The target was the putative N-acetyltransferase YsnE from Pseudomonadota.

Target sequence: MYAIHQAVLPRDNEKVLSIFREYIAAAPVNLDYQQNEQEFEHLADKYALPDGTVLLIKKQDEVVGCGAFRRVDETVCEMKRVYVRPSERGHQLGEKLVTQLIQYAKESGYQRMCLDVLEKFESARRLYGQLGFKPCDPVSYNPIPGTHFLGRNL

Starting minibinder: MKKSIEKLRRMKRELRELIEEIQKKASKVEDEEEFDEFVELRFLLAPVLRKVEYRLRKLMKEEARRKRKR

Backbone model:
């Protein structure tokens, strides 16, 4: 049985860092351009209420996935760090997670949500399209060729 | 116009200070249900903060346009 929990920073920092590092290690490209260690040292700057959130997917007490959004400005947020451990796929966890992130962002008062996604993540790109994300201008730096920048109204 | 902008800046600052104070109080709570109530209060204040920020931005843009037309 899976449950989606909103992480509470800084209390849940270790759980969030653990799954974020798993996400980075599983990535098929180098993500150093994102300055991950600075983000990890200051998680609350990006992901604490009221400006952002982190959602954790738990199987019993084990964190097996995550997703987050951060503030871009007073109307726009950016979804980041969406990850489901490969062994836990096939249970629509990605769809449930992204749907919940959209709902929390709307309830937080943002008007748009944006994201970037690599070309090779075809399943993720299809899911985002089904959830109403469409091409938009980037809101953050991403130099990886073939990156898609998507957004939707909230 | 300038008084409205100053009032909204004060409200934004006070809302962020309130949210920070709620976080400080939550850090001292051992009961998980009470802790969760503090988290909920911070969540409920987020959209209020966004509305104040949005209105502030709109007024600042309007004020900037007035200055360019002079």
């Amino acid at each position: 049985m899976y449950a989606i929990h909103q992480a509470v920073l800084p209390r849940d920092n270790e759980k969030v860092l653990s799954i974020f590092r798993e996400y980075i290690a599983a990535a098929p490209v180098n993500l150093d351009y994102q300055q991950n260690e600075q983000e990890f040292e200051h998680l609350a700057d990006k992901y604490a209420l009221p400006d952002g959130t982190v959602l954790l997917i738990k199987k019993q007490d084990e964190v097996v996935g995550c997703g987050a959004f951060r503030r871009v400005d007073e109307t726009v947020c950016e979804m980041k760090r969406v990850y489901v451990r490969p062994s836990e796929r096939g249970h629509q966890l990605g769809e449930k997670l992204v749907t919940q992130l959209i709902q929390y962002a709307k309830e937080s008062g943002y008007q748009r949500m944006c994201l970037d996604v690599l070309e090779k993540f075809e399943s993720a790109r299809r899911l985002y399209g089904q959830l109403g994300f469409k091409p938009c201008d980037p809101v953050s730096y991403n130099p990886i060729p073939g990156t898609h920048f998507l957004g939707r109204n909230l | 116009m300038k008084k409205s902008i100053e009032k909204l800046r004060r409200m934004k600052r006070e809302l962020r200070e309130l949210i920070e104070e709620i976080q400080k109080k939550a850090s001292k709570v051992e009961d998980e249900e009470e802790f969760d109530e503090f988290v909920e209060l911070r969540f409920l204040l987020a959209p209020v903060l966004r509305k104040v920020e949005y209105r502030l931005r709109k007024l600042m843009k309007e004020e900037a346009r007035r200055k360019r037309k002079r």

The structures and binding effects described here may be plausible, but all were predicted and none was measured.

## Step 1: Position 29

With binder Val29 changed to Ser, predicted affinity fell below that of the starting sequence, and the mutation was dropped. Neither residue made steady contact with the target from this loop position, so the contacts did not explain the decline.

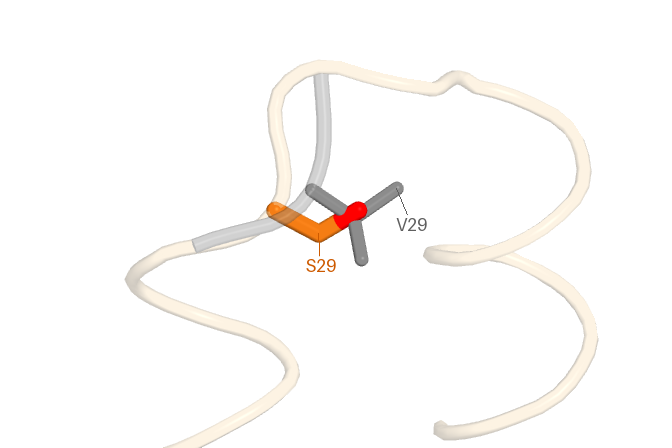
Val29 to Ser, with the old side chain in gray and the new in orange; target residues, blue in the close-ups, are too distant to appear here. These views use one predicted model apiece and draw its polar contacts as dashes; a bond that most other predictions lack is treated as absent in the text.

## Step 2: Positions 16, 19 and 43

For the variant combining Arg16 to Gln, Ile19 to Val and Phe43 to Tyr, predicted affinity declined sharply. In the binder's first helix, Arg16 had formed a salt bridge with target Asp51, and Ile19 had rested on target Pro50. In its second, Phe43 had lain against target Leu49, Tyr104 and Glu107. The variant could not be placed reliably, and no single mutation could be blamed.

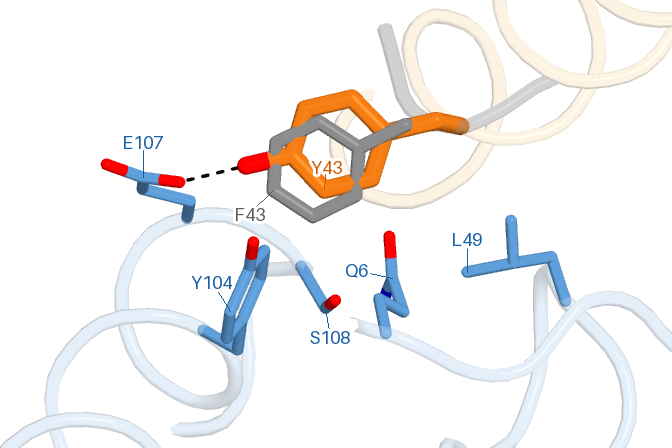
Phe43 to Tyr, with target Leu49, Tyr104 and Glu107.

## Step 3: Position 35

Phe35 to Asp greatly improved predicted binding. In the binder's second helix, Phe35 had leaned on target loop residues Val8 and Arg11. Asp35 gave up Val8 but stayed against Arg11 and formed a salt bridge with it. Binder Asp36 also gained a salt bridge to Arg11, while binder Glu32 gained packing and a backbone hydrogen bond there. This arginine apparently suited acidic partners better than an aromatic ring. The variant became the parent sequence.

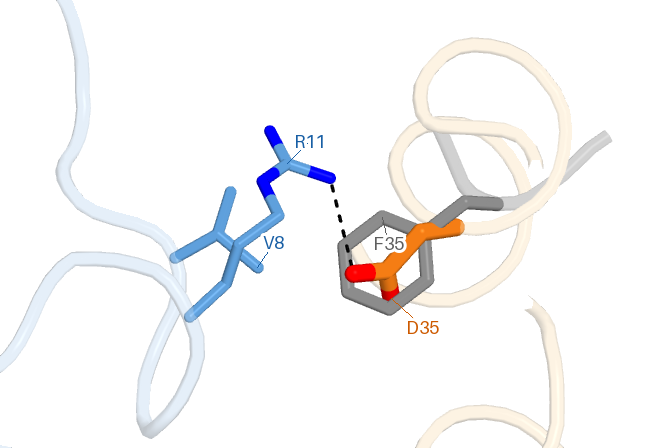
Phe35 to Asp, with target Val8 and Arg11.

## Step 4: Positions 27, 31 and 46

The binder next took Ser27 to Asn, Asp31 to Ser and Ala46 to Ser, and predicted affinity increased relative to the parent sequence. Asn27, in the first helix, grazed target Pro10, where Ser27 had made no steady contact. Loop position 31 had no lasting contact before or after. Ser46, in the second helix, sat against target Pro50 and Ser108 as alanine had. These small differences did not identify the source of the gain. All three mutations were carried forward.

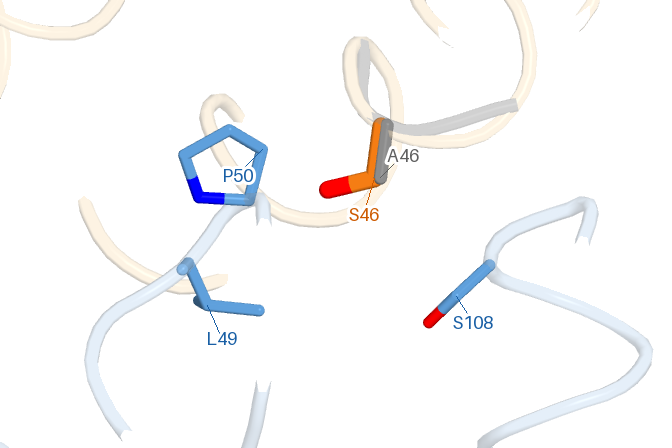
Ala46 to Ser, with target Pro50 and Ser108.

## Step 5: Position 32

When the binder carried Glu32 to Phe, its predicted affinity fell steeply. Glu32, in the second helix, had packed and made a backbone hydrogen bond against target Arg11, whereas Phe32 held no steady contact. Binder Asp36 also lost its bridge to Arg11, and binder Val39 and Tyr54 left target Val8 and Gln111, respectively. Binder Asn27 settled closer to target Pro10. The acidic side chain had probably helped hold this end of the helix beside Arg11, and it was kept.

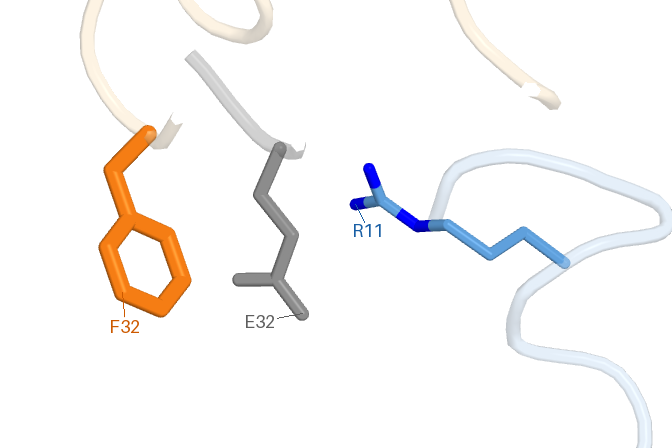
Glu32 to Phe, with target Arg11.

## Step 6: Positions 16, 53 and 57

Within the binder, Arg16 to Ile, Glu53 to Asn and Arg57 to Lys together greatly decreased predicted affinity, leaving no credible bound model. In the parent sequence, these positions had formed salt bridges with target Asp51, Arg71 and Glu74, respectively. Removing the charges at 16 and 53 was a plausible cause, though their effects were not separated from that of Lys57.

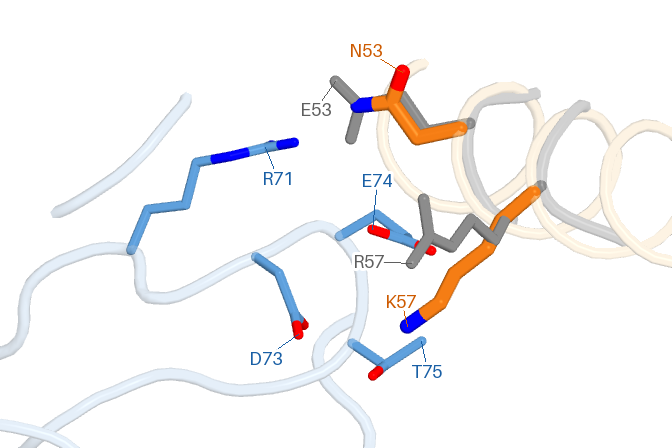
Glu53 to Asn and Arg57 to Lys, laid onto the earlier design's pose beside target Arg71 and Glu74.

## Step 7: Positions 19, 27 and 50

With Ile19 to Val, Asn27 to Lys and Arg50 to Tyr, predicted affinity was far below that of the parent sequence, and the binding mode was uncertain. Binder Arg50, in the second helix, had bridged to target Asp51, hydrogen-bonded to the backbone of target Pro50 and Ser108, and lain against Glu74, Gly109 and Tyr110. A neutral tyrosine could hardly reproduce that network. This made it the likeliest cause, but the other mutations, beside target Pro50 and Pro10, may have contributed.

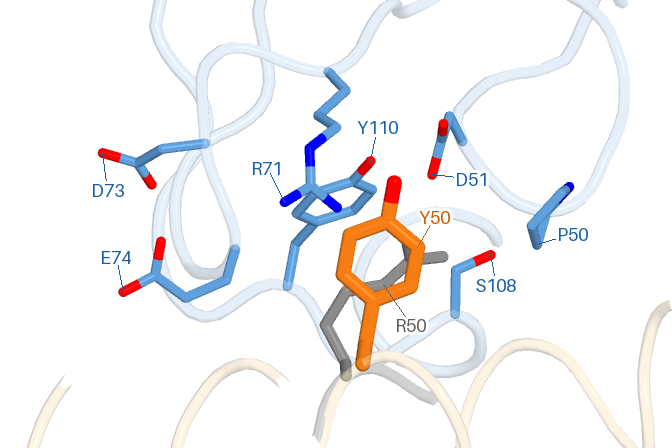
Arg50 to Tyr, laid onto the earlier design's pose beside target Pro50, Asp51, Ser108 and Tyr110.

## Step 8: Position 57

For the Arg57 to Asn variant, predicted affinity held about steady. Late in the binder's second helix, Asn57 stayed against target Glu74 and replaced the salt bridge with a hydrogen bond. A neutral polar partner therefore seemed sufficient here. The parent sequence kept Arg57.

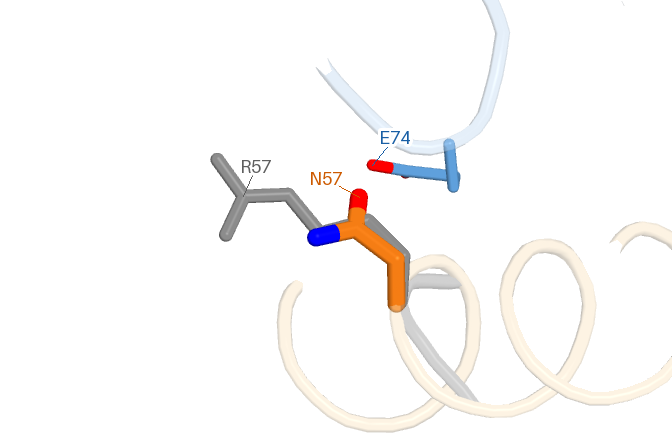
Arg57 to Asn, with target Glu74.

## Step 9: Positions 43, 53 and 54

Phe43 to Val, Glu53 to Asp and Tyr54 to Val together severely weakened predicted binding, and no dependable pose emerged. All three shortened side chains on the binder's second helix. Phe43 had covered the patch around target Tyr104, Glu53 had reached target Arg71, and Tyr54 had rested on target Thr75 and Gln111. Lost reach at any of these sites could have mattered.

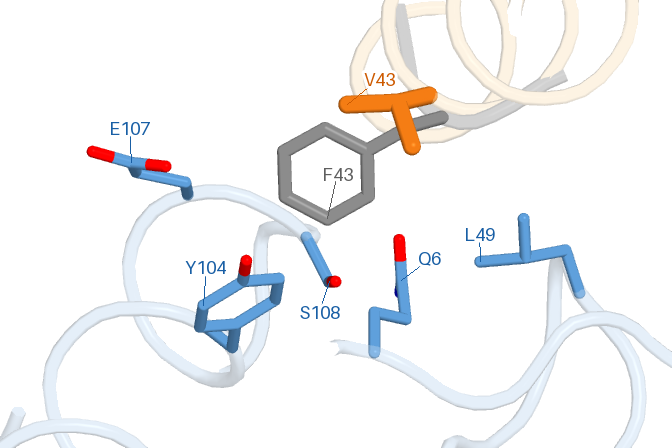
Phe43 to Val, laid onto the earlier design's pose beside target Leu49, Tyr104 and Glu107.

## Step 10: Position 49

The binder variant Leu49 to Gly had much lower predicted affinity than the parent sequence and could not be positioned with confidence. The leucine had packed against target Pro50. Glycine removed that nonpolar surface and may also have loosened the second helix.

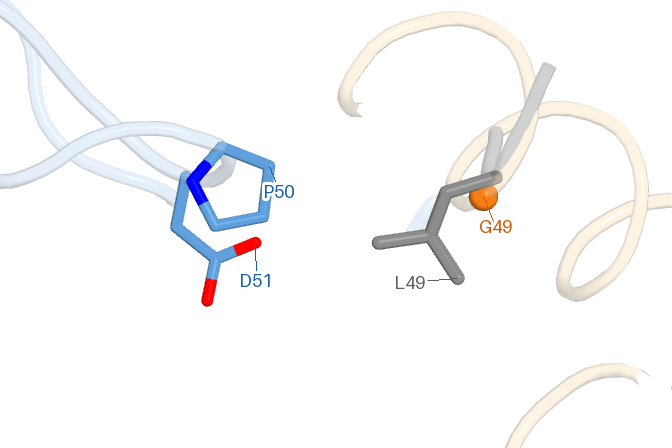
Binder Leu49 to Gly, laid onto the earlier design's pose beside target Pro50 and Asp51.

## Step 11: Position 43

When the binder carried Phe43 to Val alone, its predicted affinity fell sharply, again without a reliable pose. This mutation was thus enough to produce a loss like that in step 9. Valine was probably too short to span target Leu49, Tyr104 and Glu107, and its branching also suits helices poorly.

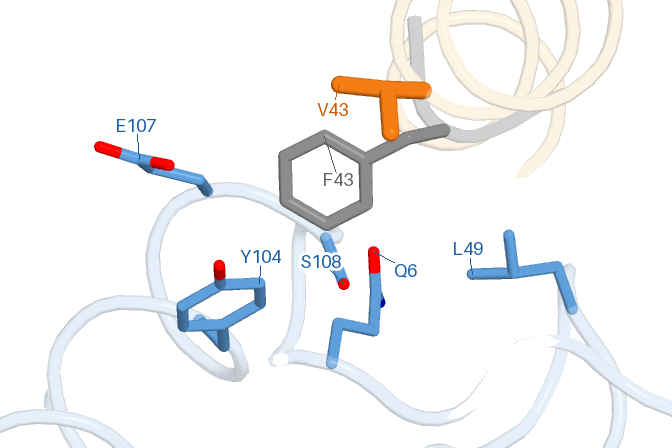
Phe43 to Val alone, laid onto the earlier design's pose beside target Leu49, Tyr104 and Glu107.

## Step 12: Position 49

Within the binder, Leu49 to Gln greatly decreased predicted affinity. Glutamine only brushed target Pro50, and binder Tyr54 lost contact with target Gln111. Since glutamine sits well in helices, this result and the glycine one together suggested that the proline ring needed a hydrophobic partner. Leucine stayed.

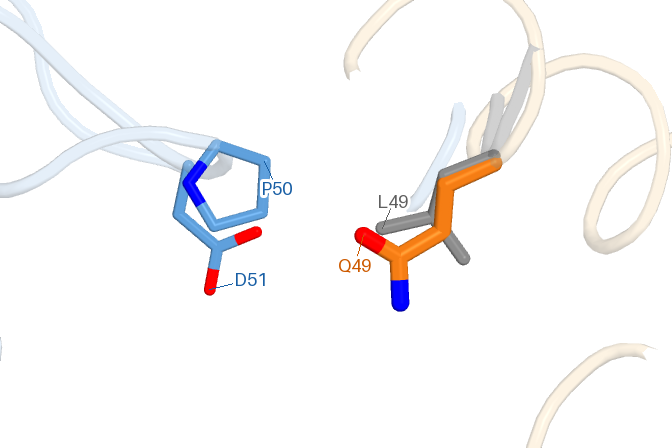
Binder Leu49 to Gln, with target Pro50 and Asp51.

## Step 13: Position 35

With Asp35 to Leu, predicted affinity was greatly diminished versus the parent sequence, and no trustworthy complex was obtained. Leucine could not replace the salt bridge to target Arg11. Both it and the original phenylalanine fared much worse than aspartate, pointing to a preference for negative charge here.

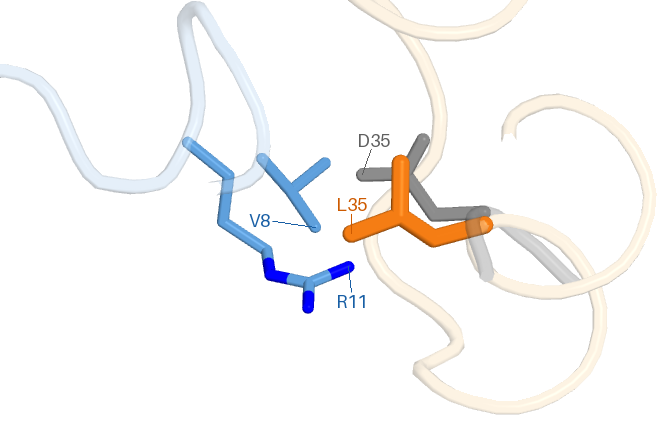
Asp35 to Leu, laid onto the earlier design's pose beside target Val8 and Arg11.

## Step 14: Positions 32, 43 and 57

For the variant with Glu32 to Arg, Phe43 to Asn and Arg57 to Leu, predicted affinity declined steeply. Arg32 put a positive charge near target Arg11, and binder Asp35 stopped packing there. Asn43 hydrogen-bonded to target Gln6 but lost all of the phenylalanine's packing. Leu57 had no salt bridge and scarcely reached target Glu74. Repulsion and lost packing probably both contributed, in unknown shares.

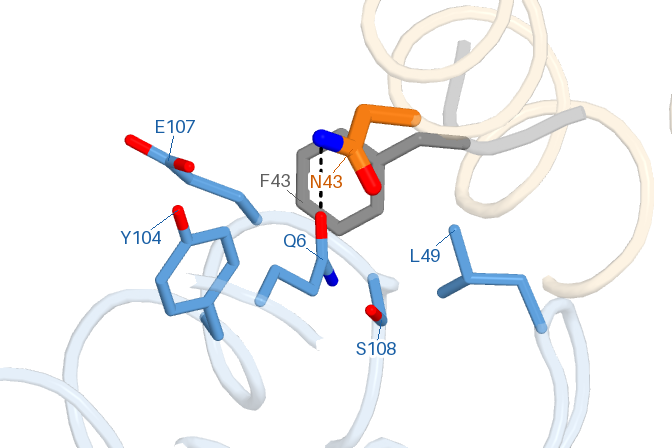
Phe43 to Asn, with target Gln6, Leu49, Tyr104 and Glu107.

## Step 15: Positions 19, 32 and 53

Ile19 to Lys, Glu32 to Gln and Glu53 to Lys together greatly weakened predicted binding, with no convincing placement on the target. In the parent's pose, they would have put a charge beside target Pro50, removed an acid near target Arg11, and turned the salt bridge with target Arg71 into a repulsion. Any of these might have been responsible.

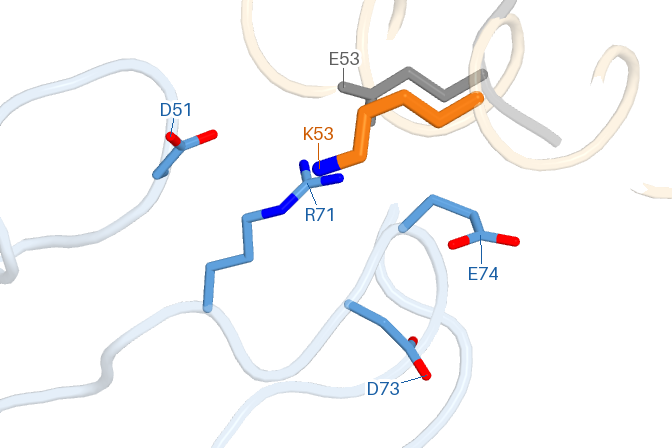
Glu53 to Lys, laid onto the earlier design's pose beside target Arg71 and Glu74.

## Step 16: Position 39

The binder variant Val39 to Asn had higher predicted affinity than the parent sequence. From the second helix, asparagine kept the valine's contact with target Val8 and added a hydrogen bond to target Gln6, on a strand. The gain plausibly came from adding a polar interaction without giving up packing. The mutation was kept.

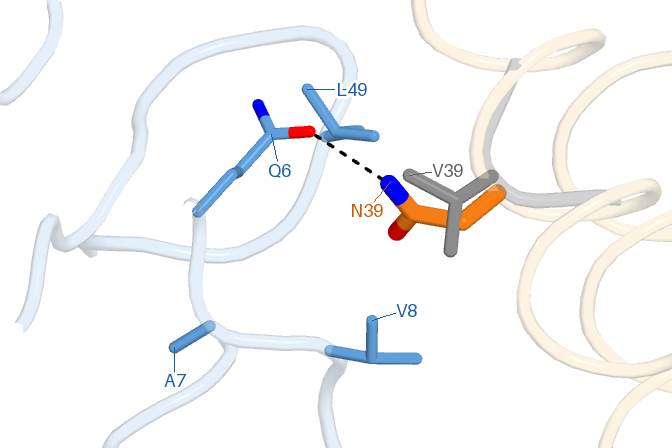
Val39 to Asn, with target Gln6 and Val8.

## The resulting design

The best design overall carried Ser27 to Asn, Asp31 to Ser, Phe35 to Asp, Val39 to Asn and Ala46 to Ser. It was predicted to bind far better than the starting sequence, with a confidently modelled interface.

Final sequence: MKKSIEKLRRMKRELRELIEEIQKKANKVESEEEDDEFNELRFLLSPVLRKVEYRLRKLMKEEARRKRKR

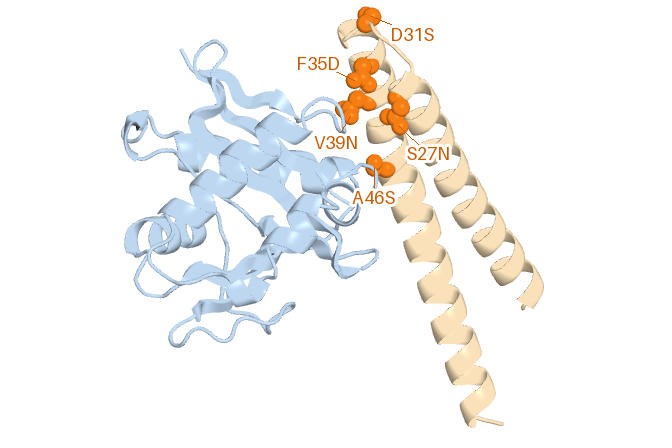
The final complex, with the target in pale blue, the binder in pale orange and side chains that differ from the start as orange spheres.

## What the target wants

The predictions favored an acidic cluster around target Arg11, made of binder Glu32, Asp35 and Asp36, with direct tests supporting 32 and 35. They also favored a large aromatic ring at binder 43, against target Leu49, Tyr104 and Glu107, and a hydrophobic residue at binder 49, against target Pro50. At binder 39, asparagine was preferred to valine, reaching both target Gln6 and Val8.

Binder Arg16 and Arg50 paired with target Asp51, binder Glu53 with target Arg71, and binder Ile19 and Tyr54 packed against target Pro50 and Thr75. These appeared worth keeping, though they were only changed in combinations. Binder 57 accepted either arginine or asparagine opposite target Glu74.

The predictions argued against hydrophobic residues at binder 32 and 35, a small side chain at 43, and glycine or a polar residue at 49. More tentatively, they discouraged positive charges facing target Arg11 or Arg71 from binder 32 and 53.